# Designing a nanobody against a PBS lyase

The target is a PBS lyase from Methanomicrobiales.

Target sequence: MPTKIQRGDEMPKASPEKERIEYLISLLRVSDIDTRWRAARTLAGLGDIALSPLLSRVYDDDDNVRLLSIWALGRMGDLRAADAVSRCRDDDNHFVKMASEGAVSRLSR

Starting nanobody, numbered sequentially rather than by an antibody scheme: DVQLQESGGGLVQAGGSLRLSCAASGSTDDIYRMGWWRQAPGKEREFVARIYIFGGTDLADSVKGRFTISIDSAENTLALQMNRLKPEDTAVYYCFAYDDGDYWGQGTQVTVSS

Modelled complex:
């Protein structure tokens, strides 16, 4: 008979929202292009709770994580990201530069 | 909202070439994927090609090696270069944007005569 496992001596507390955001961020580096973009679009739609997590990824070693985090920040439209995305225009990767230019433009409106 | 307008269709002899364009207007700043579907008379729409703005393309097997998809970032236009056209390529070609074809153009007729 299936029941809830226990109360009071459960596993360490976890933030379901934090775990969801970390899972979505982990999808930004997978090889499947559609999966990467769906995750980025979902992150952008989460709004405020995804802001700091996305900001922490604009310097990730993975080019896809950087460009998609920057794209999501631009789509999110939160002006608190403006300085960080503007600095990403100096990135070595051409697509990260493009994403940064687009995000700066989006946040300027 | 996004509005998509195709152009460049027409009548061409088999073996010839055409270049289709799709102009996007409206809220276009975060379009990340665009592409083409086509519909021949009496048939369902079929996928032709798609492109992501930061790289990555996918083409239907039936057009690989003959069609090339590209985005002109300076003009914000999607293009489909169609070479070595066959009568089987005769169809209305539709531009789409975003996921699952959230936005569609009106279509442009391509007719390939033998």
């Amino acid at each position: 008979m299936p029941t809830k496992i226990q109360r009071g001596d459960e596993m360490p507390k976890a933030s379901p929202e934090k775990e969801r955001i970390e899972y979505l961020i982990s999808l930004l580096r997978v090889s499947d292009i559609d999966t990467r973009w769906r995750a980025a679009r979902t992150l952008a739609g989460l709004g405020d709770i995804a802001l700091s997590p996305l900001l922490s990824r604009v310097y990730d070693d993975d080019d896809n994580v950087r460009l998609l985090s920057i794209w999501a920040l631009g789509r999110m439209g939160d002006l608190r990201a403006a300085d960080a995305v503007s600095r990403c225009r100096d990135d070595d990767n051409h697509f990260v530069k493009m994403a940064s230019e687009g995000a700066v433009s989006r946040l300027s409106r | 909202d996004v509005q998509l307008q195709e152009s460049g269709g027409g009548l061409v002899q088999a073996g010839g070439s055409l270049r289709l364009s799709c102009a996007a207007s409206g809220s276009t700043d975060d379009i990340y994927r665009m592409g083409w579907w086509r519909q021949a008379p009496g048939k369902e729409r079929e996928f032709v090609a798609r492109i992501y703005i930061f790289g990555g393309t996918d083409l239907a097997d039936s057009v690989k090696g003959r069609f090339t998809i590209s985005i002109d970032s300076a003009e914000n236009t999607l293009a489909l270069q169609m070479n070595r056209l066959k009568p089987e390529d005769t169809a209305v070609y539709y531009c789409f944007a975003y996921d699952d074809g959230d936005y569609w153009g009106q279509g442009t007729q391509v007719t390939v005569s033998s």

All structures and outcomes here are computed predictions rather than measurements, and real binding may differ.

## Mutant 1

The nanobody receives glycine in place of Asp30, glutamate in place of Ile53 and asparagine in place of Asp102, and predicted affinity is lower. Originally, Asp30 forms salt bridges with target Arg75 and Arg106, and Asp102 with target Arg41. Removing these charge pairs may be the cost, but the mutant cannot be placed reliably. The starting design remains the parent sequence.

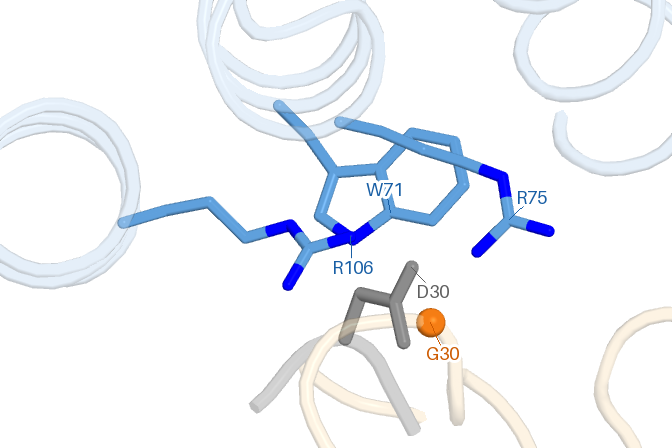
Glycine (orange, new) in place of Asp30 (gray, old), overlaid on the parent pose, with target Trp71, Arg75 and Arg106 in blue. Here and below, any dashes link polar atoms that lie close in one sampled model; some don't hold up in repeat predictions, and the text doesn't count them.

## Mutant 2

Phenylalanine in place of Asp30, with aspartate in place of Tyr98, is expected to enhance affinity. Phe30 gives up the salt bridges and lies against target Trp71, Gly74, Arg75 and Arg106. Arginine offers a flat face and a hydrocarbon stem as well as charge, which may suit a ring. Position 98 only grazes the target, before and after. Both replacements enter the parent sequence.

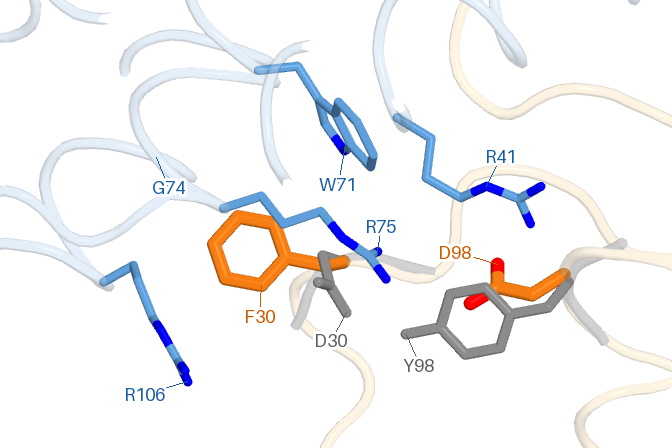
Phenylalanine in place of Asp30 and aspartate in place of Tyr98, with target Arg41, Trp71, Arg75 and Arg106.

## Mutant 3

With methionine in place of Tyr32, leucine in place of Tyr52 and serine in place of Gly55, predicted binding is reduced. Met32 and Leu52 retain the tyrosines' packing partners, and Ser55 adds hydrogen bonds to target Arg36 and Asn64. However, the nanobody shifts, separating its Phe54 from target Trp37 and Trp71, and its Phe30 from target Arg75. Those losses may outweigh the new contacts.

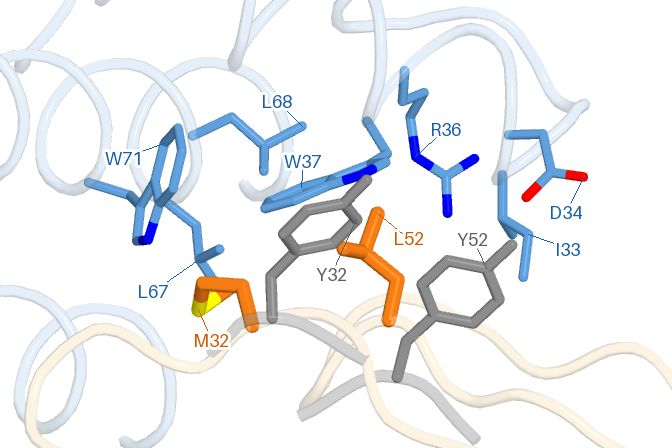
Methionine in place of Tyr32 and leucine in place of Tyr52, near target Ile33, Trp37 and Trp71.

## Mutant 4

Isoleucine in place of both Thr28 and Asp29, plus glutamate in place of Gly55, gives much higher predicted affinity. Where glycine hardly reached the surface, Glu55 forms a salt bridge with target Arg36, hydrogen-bonds to target Trp37, and rests against that ring and target Ile33. Unlike the parent's unengaged Asp29, Ile29 meets target Gly102 and makes a backbone hydrogen bond to target Trp71. Position 28 has no lasting contact, so the other two are likelier contributors. All three are carried forward.

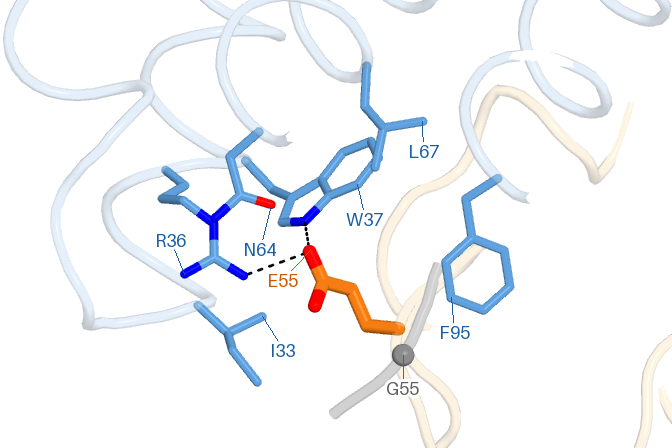
Glutamate in place of Gly55, beside target Ile33, Arg36 and Trp37.

## Mutant 5

Combining phenylalanine in place of Tyr52 with tyrosine in place of Asp98 is predicted to be very damaging. Without its hydroxyl, residue 52 loses a hydrogen bond to target Asp34 and disengages. Asp98 by now forms salt bridges with target Arg38 and Arg41, which neutral tyrosine cannot maintain. A position that was peripheral in one parent can be well connected in another.

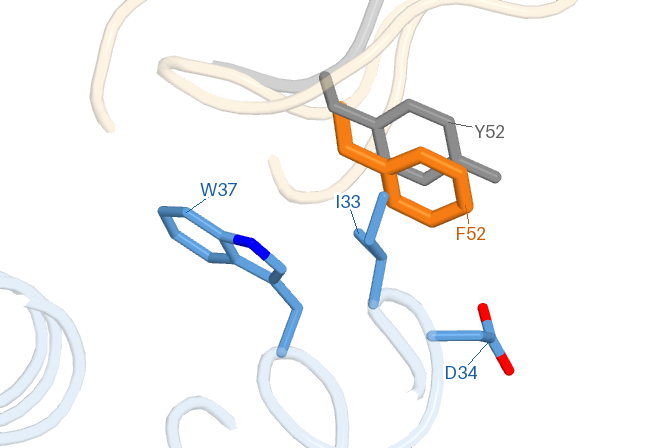
Phenylalanine in place of Tyr52, with target Ile33, Asp34 and Trp37.

## Mutant 6

Glycine in place of both Phe30 and Glu55, with phenylalanine in place of Ile53, is expected to reduce affinity sharply. No dependable pose emerges. The glycines remove the ring against target Trp71 and the charge paired with target Arg36, probably weakening two separate anchors. The effect of a bulkier residue 53 beside target Trp37 is unclear.

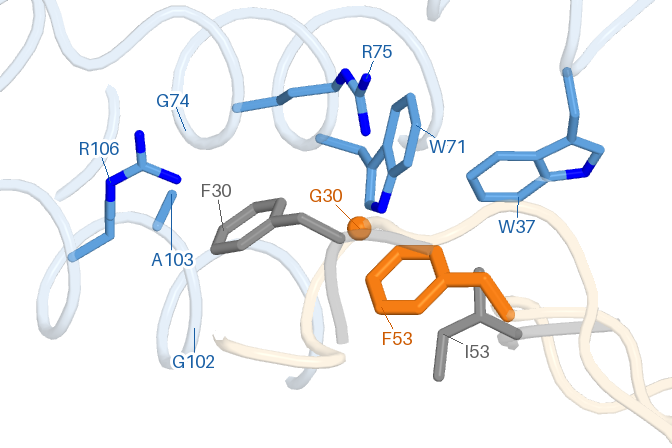
Glycine in place of Phe30 and phenylalanine in place of Ile53, overlaid on the parent pose, with target Trp37, Trp71 and Arg75.

## Mutant 7

This mutant has phenylalanine in place of Tyr52, leucine in place of Phe54 and serine in place of Asp99, and its predicted affinity is far lower. Its placement is uncertain, so the clues come from the parent. There, Phe54 fills a hydrophobic patch of target Trp37, Leu67, Trp71, Phe95, Met98 and Ala99, which leucine may cover less well. The other replacements remove groups that bond to target Asp34 and Arg75.

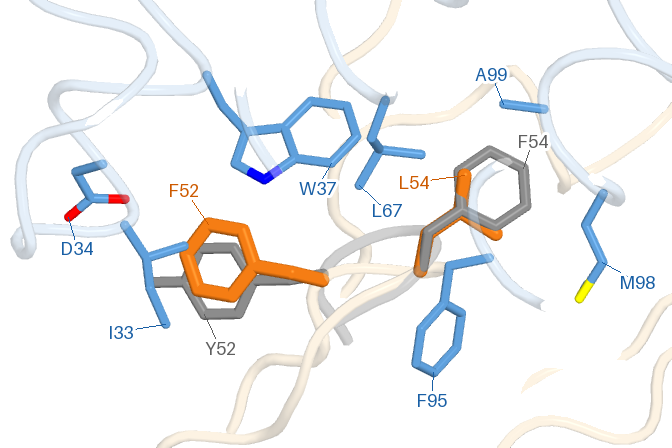
Leucine in place of Phe54 and phenylalanine in place of Tyr52, near target Asp34, Trp37 and Phe95.

## Mutant 8

With arginine in place of Tyr32, valine in place of Ile53 and tryptophan in place of Phe54, predicted binding is greatly reduced. Tyr32 hydrogen-bonds to target Asp34 and Arg38 while touching target Trp37, Arg41 and Trp71. Arg32 pairs with that aspartate but packs less widely and sits near target Arg41, where repulsion is plausible. Val53 loses hold of target Trp37, and Trp54 of target Trp71.

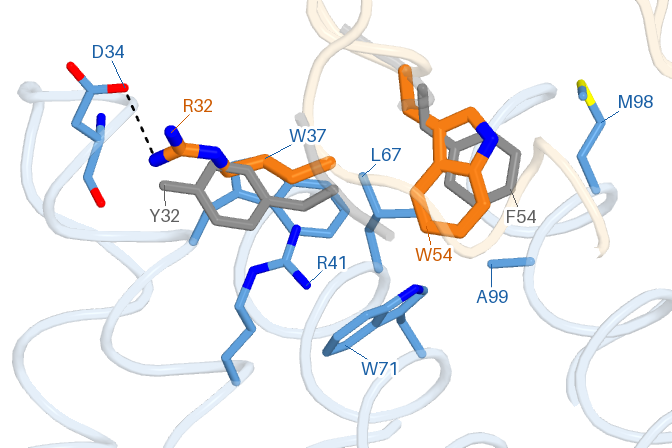
Tryptophan in place of Phe54 and arginine in place of Tyr32, with target Asp34, Trp37, Arg41 and Trp71.

## Mutant 9

Lysine in place of Arg33, valine in place of Ile53 and tyrosine in place of Phe54 are together predicted to be advantageous. Lys33 preserves the salt bridge to target Asp34, Val53 still touches target Trp37, and Tyr54 covers the hydrophobic patch apart from that tryptophan. These similar contacts do not explain the gain. This mutant becomes the parent sequence.

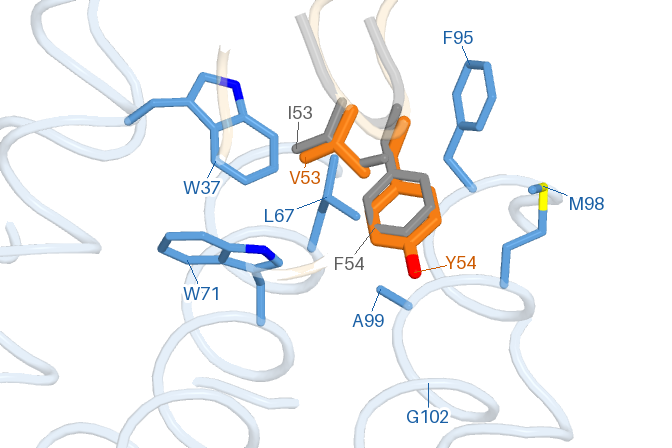
Tyrosine in place of Phe54 and valine in place of Ile53, beside target Trp37, Leu67, Trp71 and Phe95.

## Mutant 10

Phenylalanine in place of Tyr52, leucine in place of Tyr54 and serine in place of Asp100 leave predicted affinity much lower. Phe52 cannot hydrogen-bond to target Asp34, Leu54 stays in the patch but misses target Trp71, and Ser100 gives up a salt bridge with target Arg41. Any of these losses could contribute.

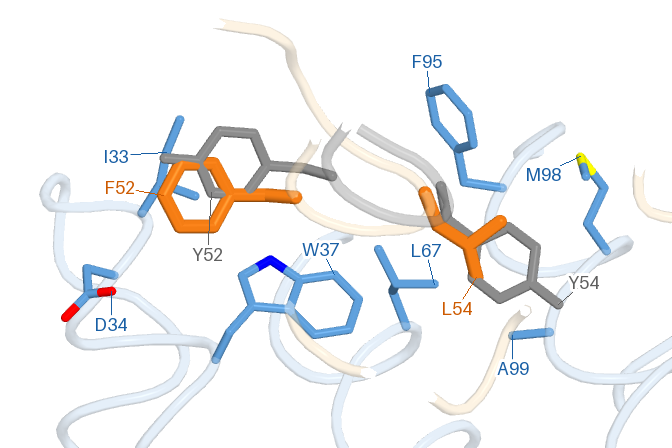
Leucine in place of Tyr54 and phenylalanine in place of Tyr52, with target Asp34, Leu67 and Phe95.

## Mutant 11

Glycine in place of Phe30, with phenylalanine in place of Tyr54, is expected to reduce affinity greatly. Gly30 keeps a backbone hydrogen bond to target Arg75, but all the ring's packing disappears. Phe54 trades target Trp71 for target Trp37. Since phenylalanine served at position 54 in earlier parents, the glycine is the likelier cause.

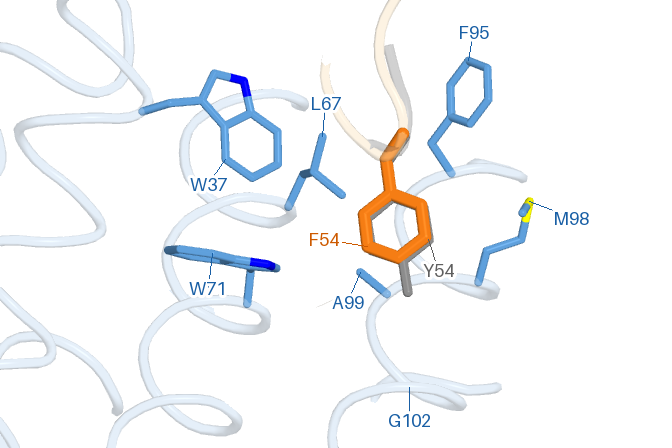
Phenylalanine in place of Tyr54, among target Trp37, Leu67, Trp71 and Phe95.

## Mutant 12

Valine in place of Tyr32, tyrosine in place of Val53 and glutamine in place of Asp99 are predicted to be highly damaging together. The complex is too uncertain for new contacts to be read. Valine is probably too short to reproduce Tyr32's network, Tyr53 may crowd target Trp37, and glutamine lacks the charge that pairs with target Arg75.

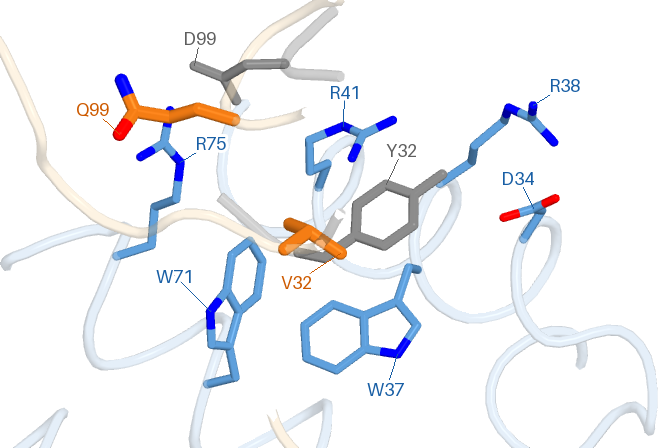
Valine in place of Tyr32 and glutamine in place of Asp99, near target Asp34, Arg38 and Arg75.

## Mutant 13

For tyrosine in place of Phe30, phenylalanine in place of Tyr32 and aspartate in place of Val53, predicted binding is strongly reduced. Again the pose is unreliable. Phe32 lacks the hydroxyl for hydrogen bonding to target Asp34 and Arg38, and Asp53 puts a charge where valine met target Trp37, so both are plausible liabilities.

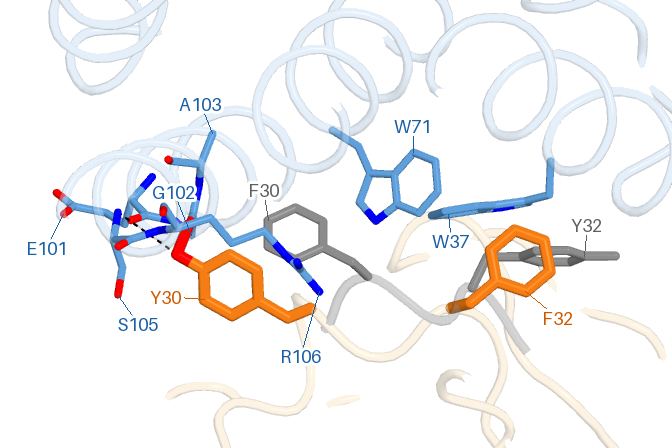
Tyrosine in place of Phe30 and phenylalanine in place of Tyr32, with target Trp37, Trp71 and Arg106.

## Mutant 14

With valine in place of Ile29 and isoleucine in place of Asp100, predicted affinity is lower. The shorter Val29 retains its backbone hydrogen bond but no longer reaches target Gly102. Ile100 leans on target Arg41 without the salt bridge. The nanobody's Tyr32 and Val53 also lose packing, so the cost may extend beyond the replaced residues.

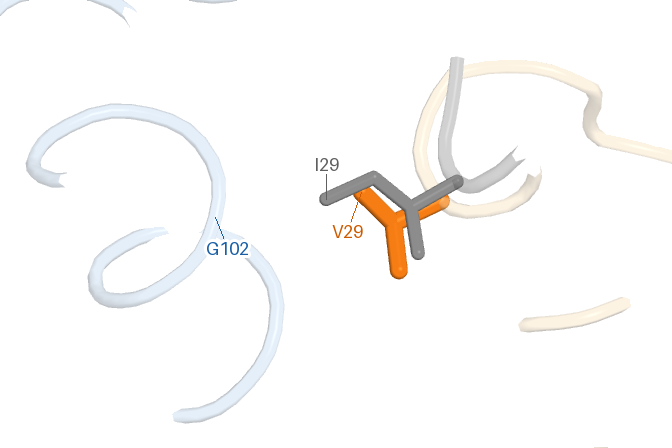
Valine in place of Ile29, near target Gly102.

## Mutant 15

Glycine in place of Tyr52, methionine in place of Glu55 and glutamate in place of Asp99 are expected to reduce affinity severely. With no trustworthy pose, the likely explanation is the removal of the hydrogen bond to target Asp34 and the salt bridge to target Arg36. Whether the longer Glu99 still pairs with target Arg75 is unknown.

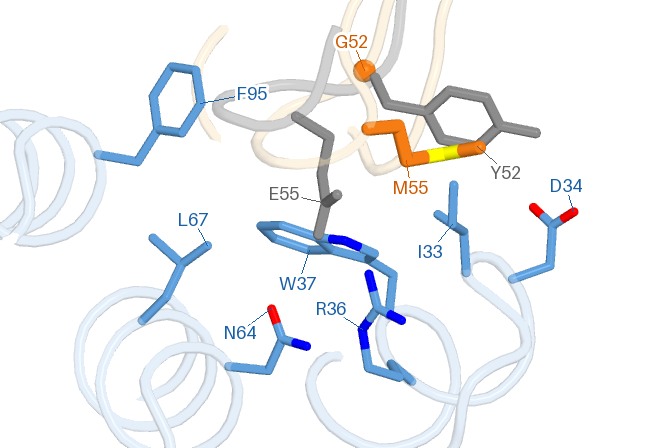
Methionine in place of Glu55 and glycine in place of Tyr52, overlaid on the parent pose, with target Asp34, Arg36 and Trp37.

## Mutant 16

Pairing valine in place of Ile29 with arginine in place of Tyr54 makes predicted affinity far lower. The mutant has no well-defined position on the target. Val29 accompanied a milder decline in mutant 14, which points toward Arg54: burying a charge in the hydrophobic patch is probably costly.

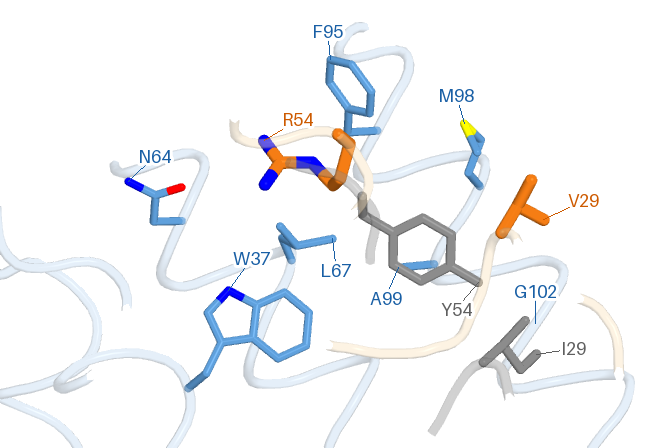
Arginine in place of Tyr54 and valine in place of Ile29, with target Leu67, Phe95, Met98 and Gly102.

## Mutant 17

Leucine in place of Ile29, alongside phenylalanine in place of Tyr52, is predicted to be damaging. Leu29 loses contact with target Gly102, while Phe52 stays against target Ile33 but forfeits the hydrogen bond to target Asp34. The nanobody's Tyr32 and Val53 lose the same packing as in mutant 14, suggesting that Ile29's shape helps seat the loops.

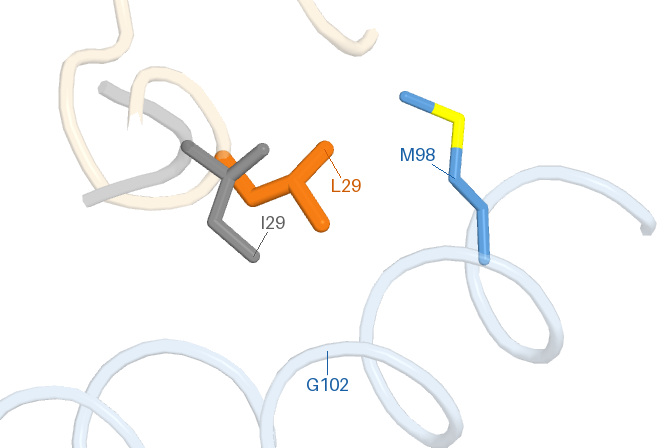
Leucine in place of Ile29, near target Met98 and Gly102.

## What the target wants from a binder

The best design is mutant 9, with far higher predicted affinity than the start. It accumulates the replacements from mutants 2, 4 and 9.

Final sequence: DVQLQESGGGLVQAGGSLRLSCAASGSIIFIYKMGWWRQAPGKEREFVARIYVYEGTDLADSVKGRFTISIDSAENTLALQMNRLKPEDTAVYYCFADDDGDYWGQGTQVTVSS

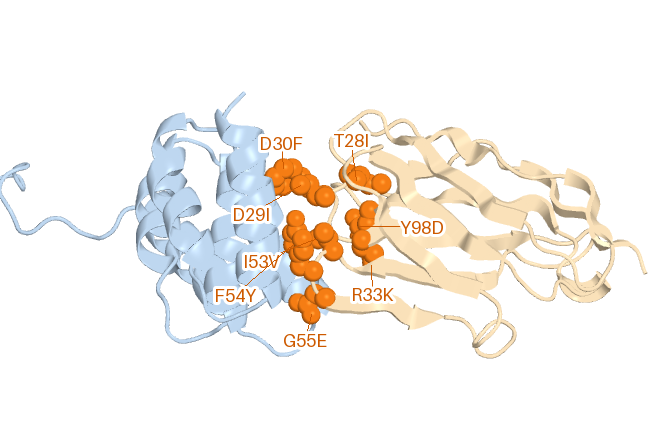
The final complex, with the target pale blue, the nanobody pale orange and side chains that differ from the start as orange spheres.

The predictions favor a core of aromatic nanobody residues against this helical surface. In CDR1, Phe30 covers target Trp71 and nearby arginines, while Tyr32 combines broad packing with hydrogen bonds to target Asp34 and Arg38. In CDR2, Tyr52 also bonds to target Asp34, and tyrosine or phenylalanine at position 54 fills the patch around target Leu67, Phe95 and Met98. Branched hydrophobic side chains complete the packing: isoleucine at 29, and valine or isoleucine at 53.

Around this core, the predictions favor complementary charges. Glu55 faces target Arg36, the CDR3 aspartates at 98, 99 and 100 meet target Arg38, Arg41 and Arg75, and Lys33 pairs with target Asp34.

They disfavor glycine at nanobody position 30, replacing the tyrosines at 32 and 52, leucine, tryptophan or arginine at 54, aromatic or acidic residues at 53, and neutralizing the acids at 55 and 98 to 100. Because every mutant combines replacements, these preferences for individual positions remain inferences.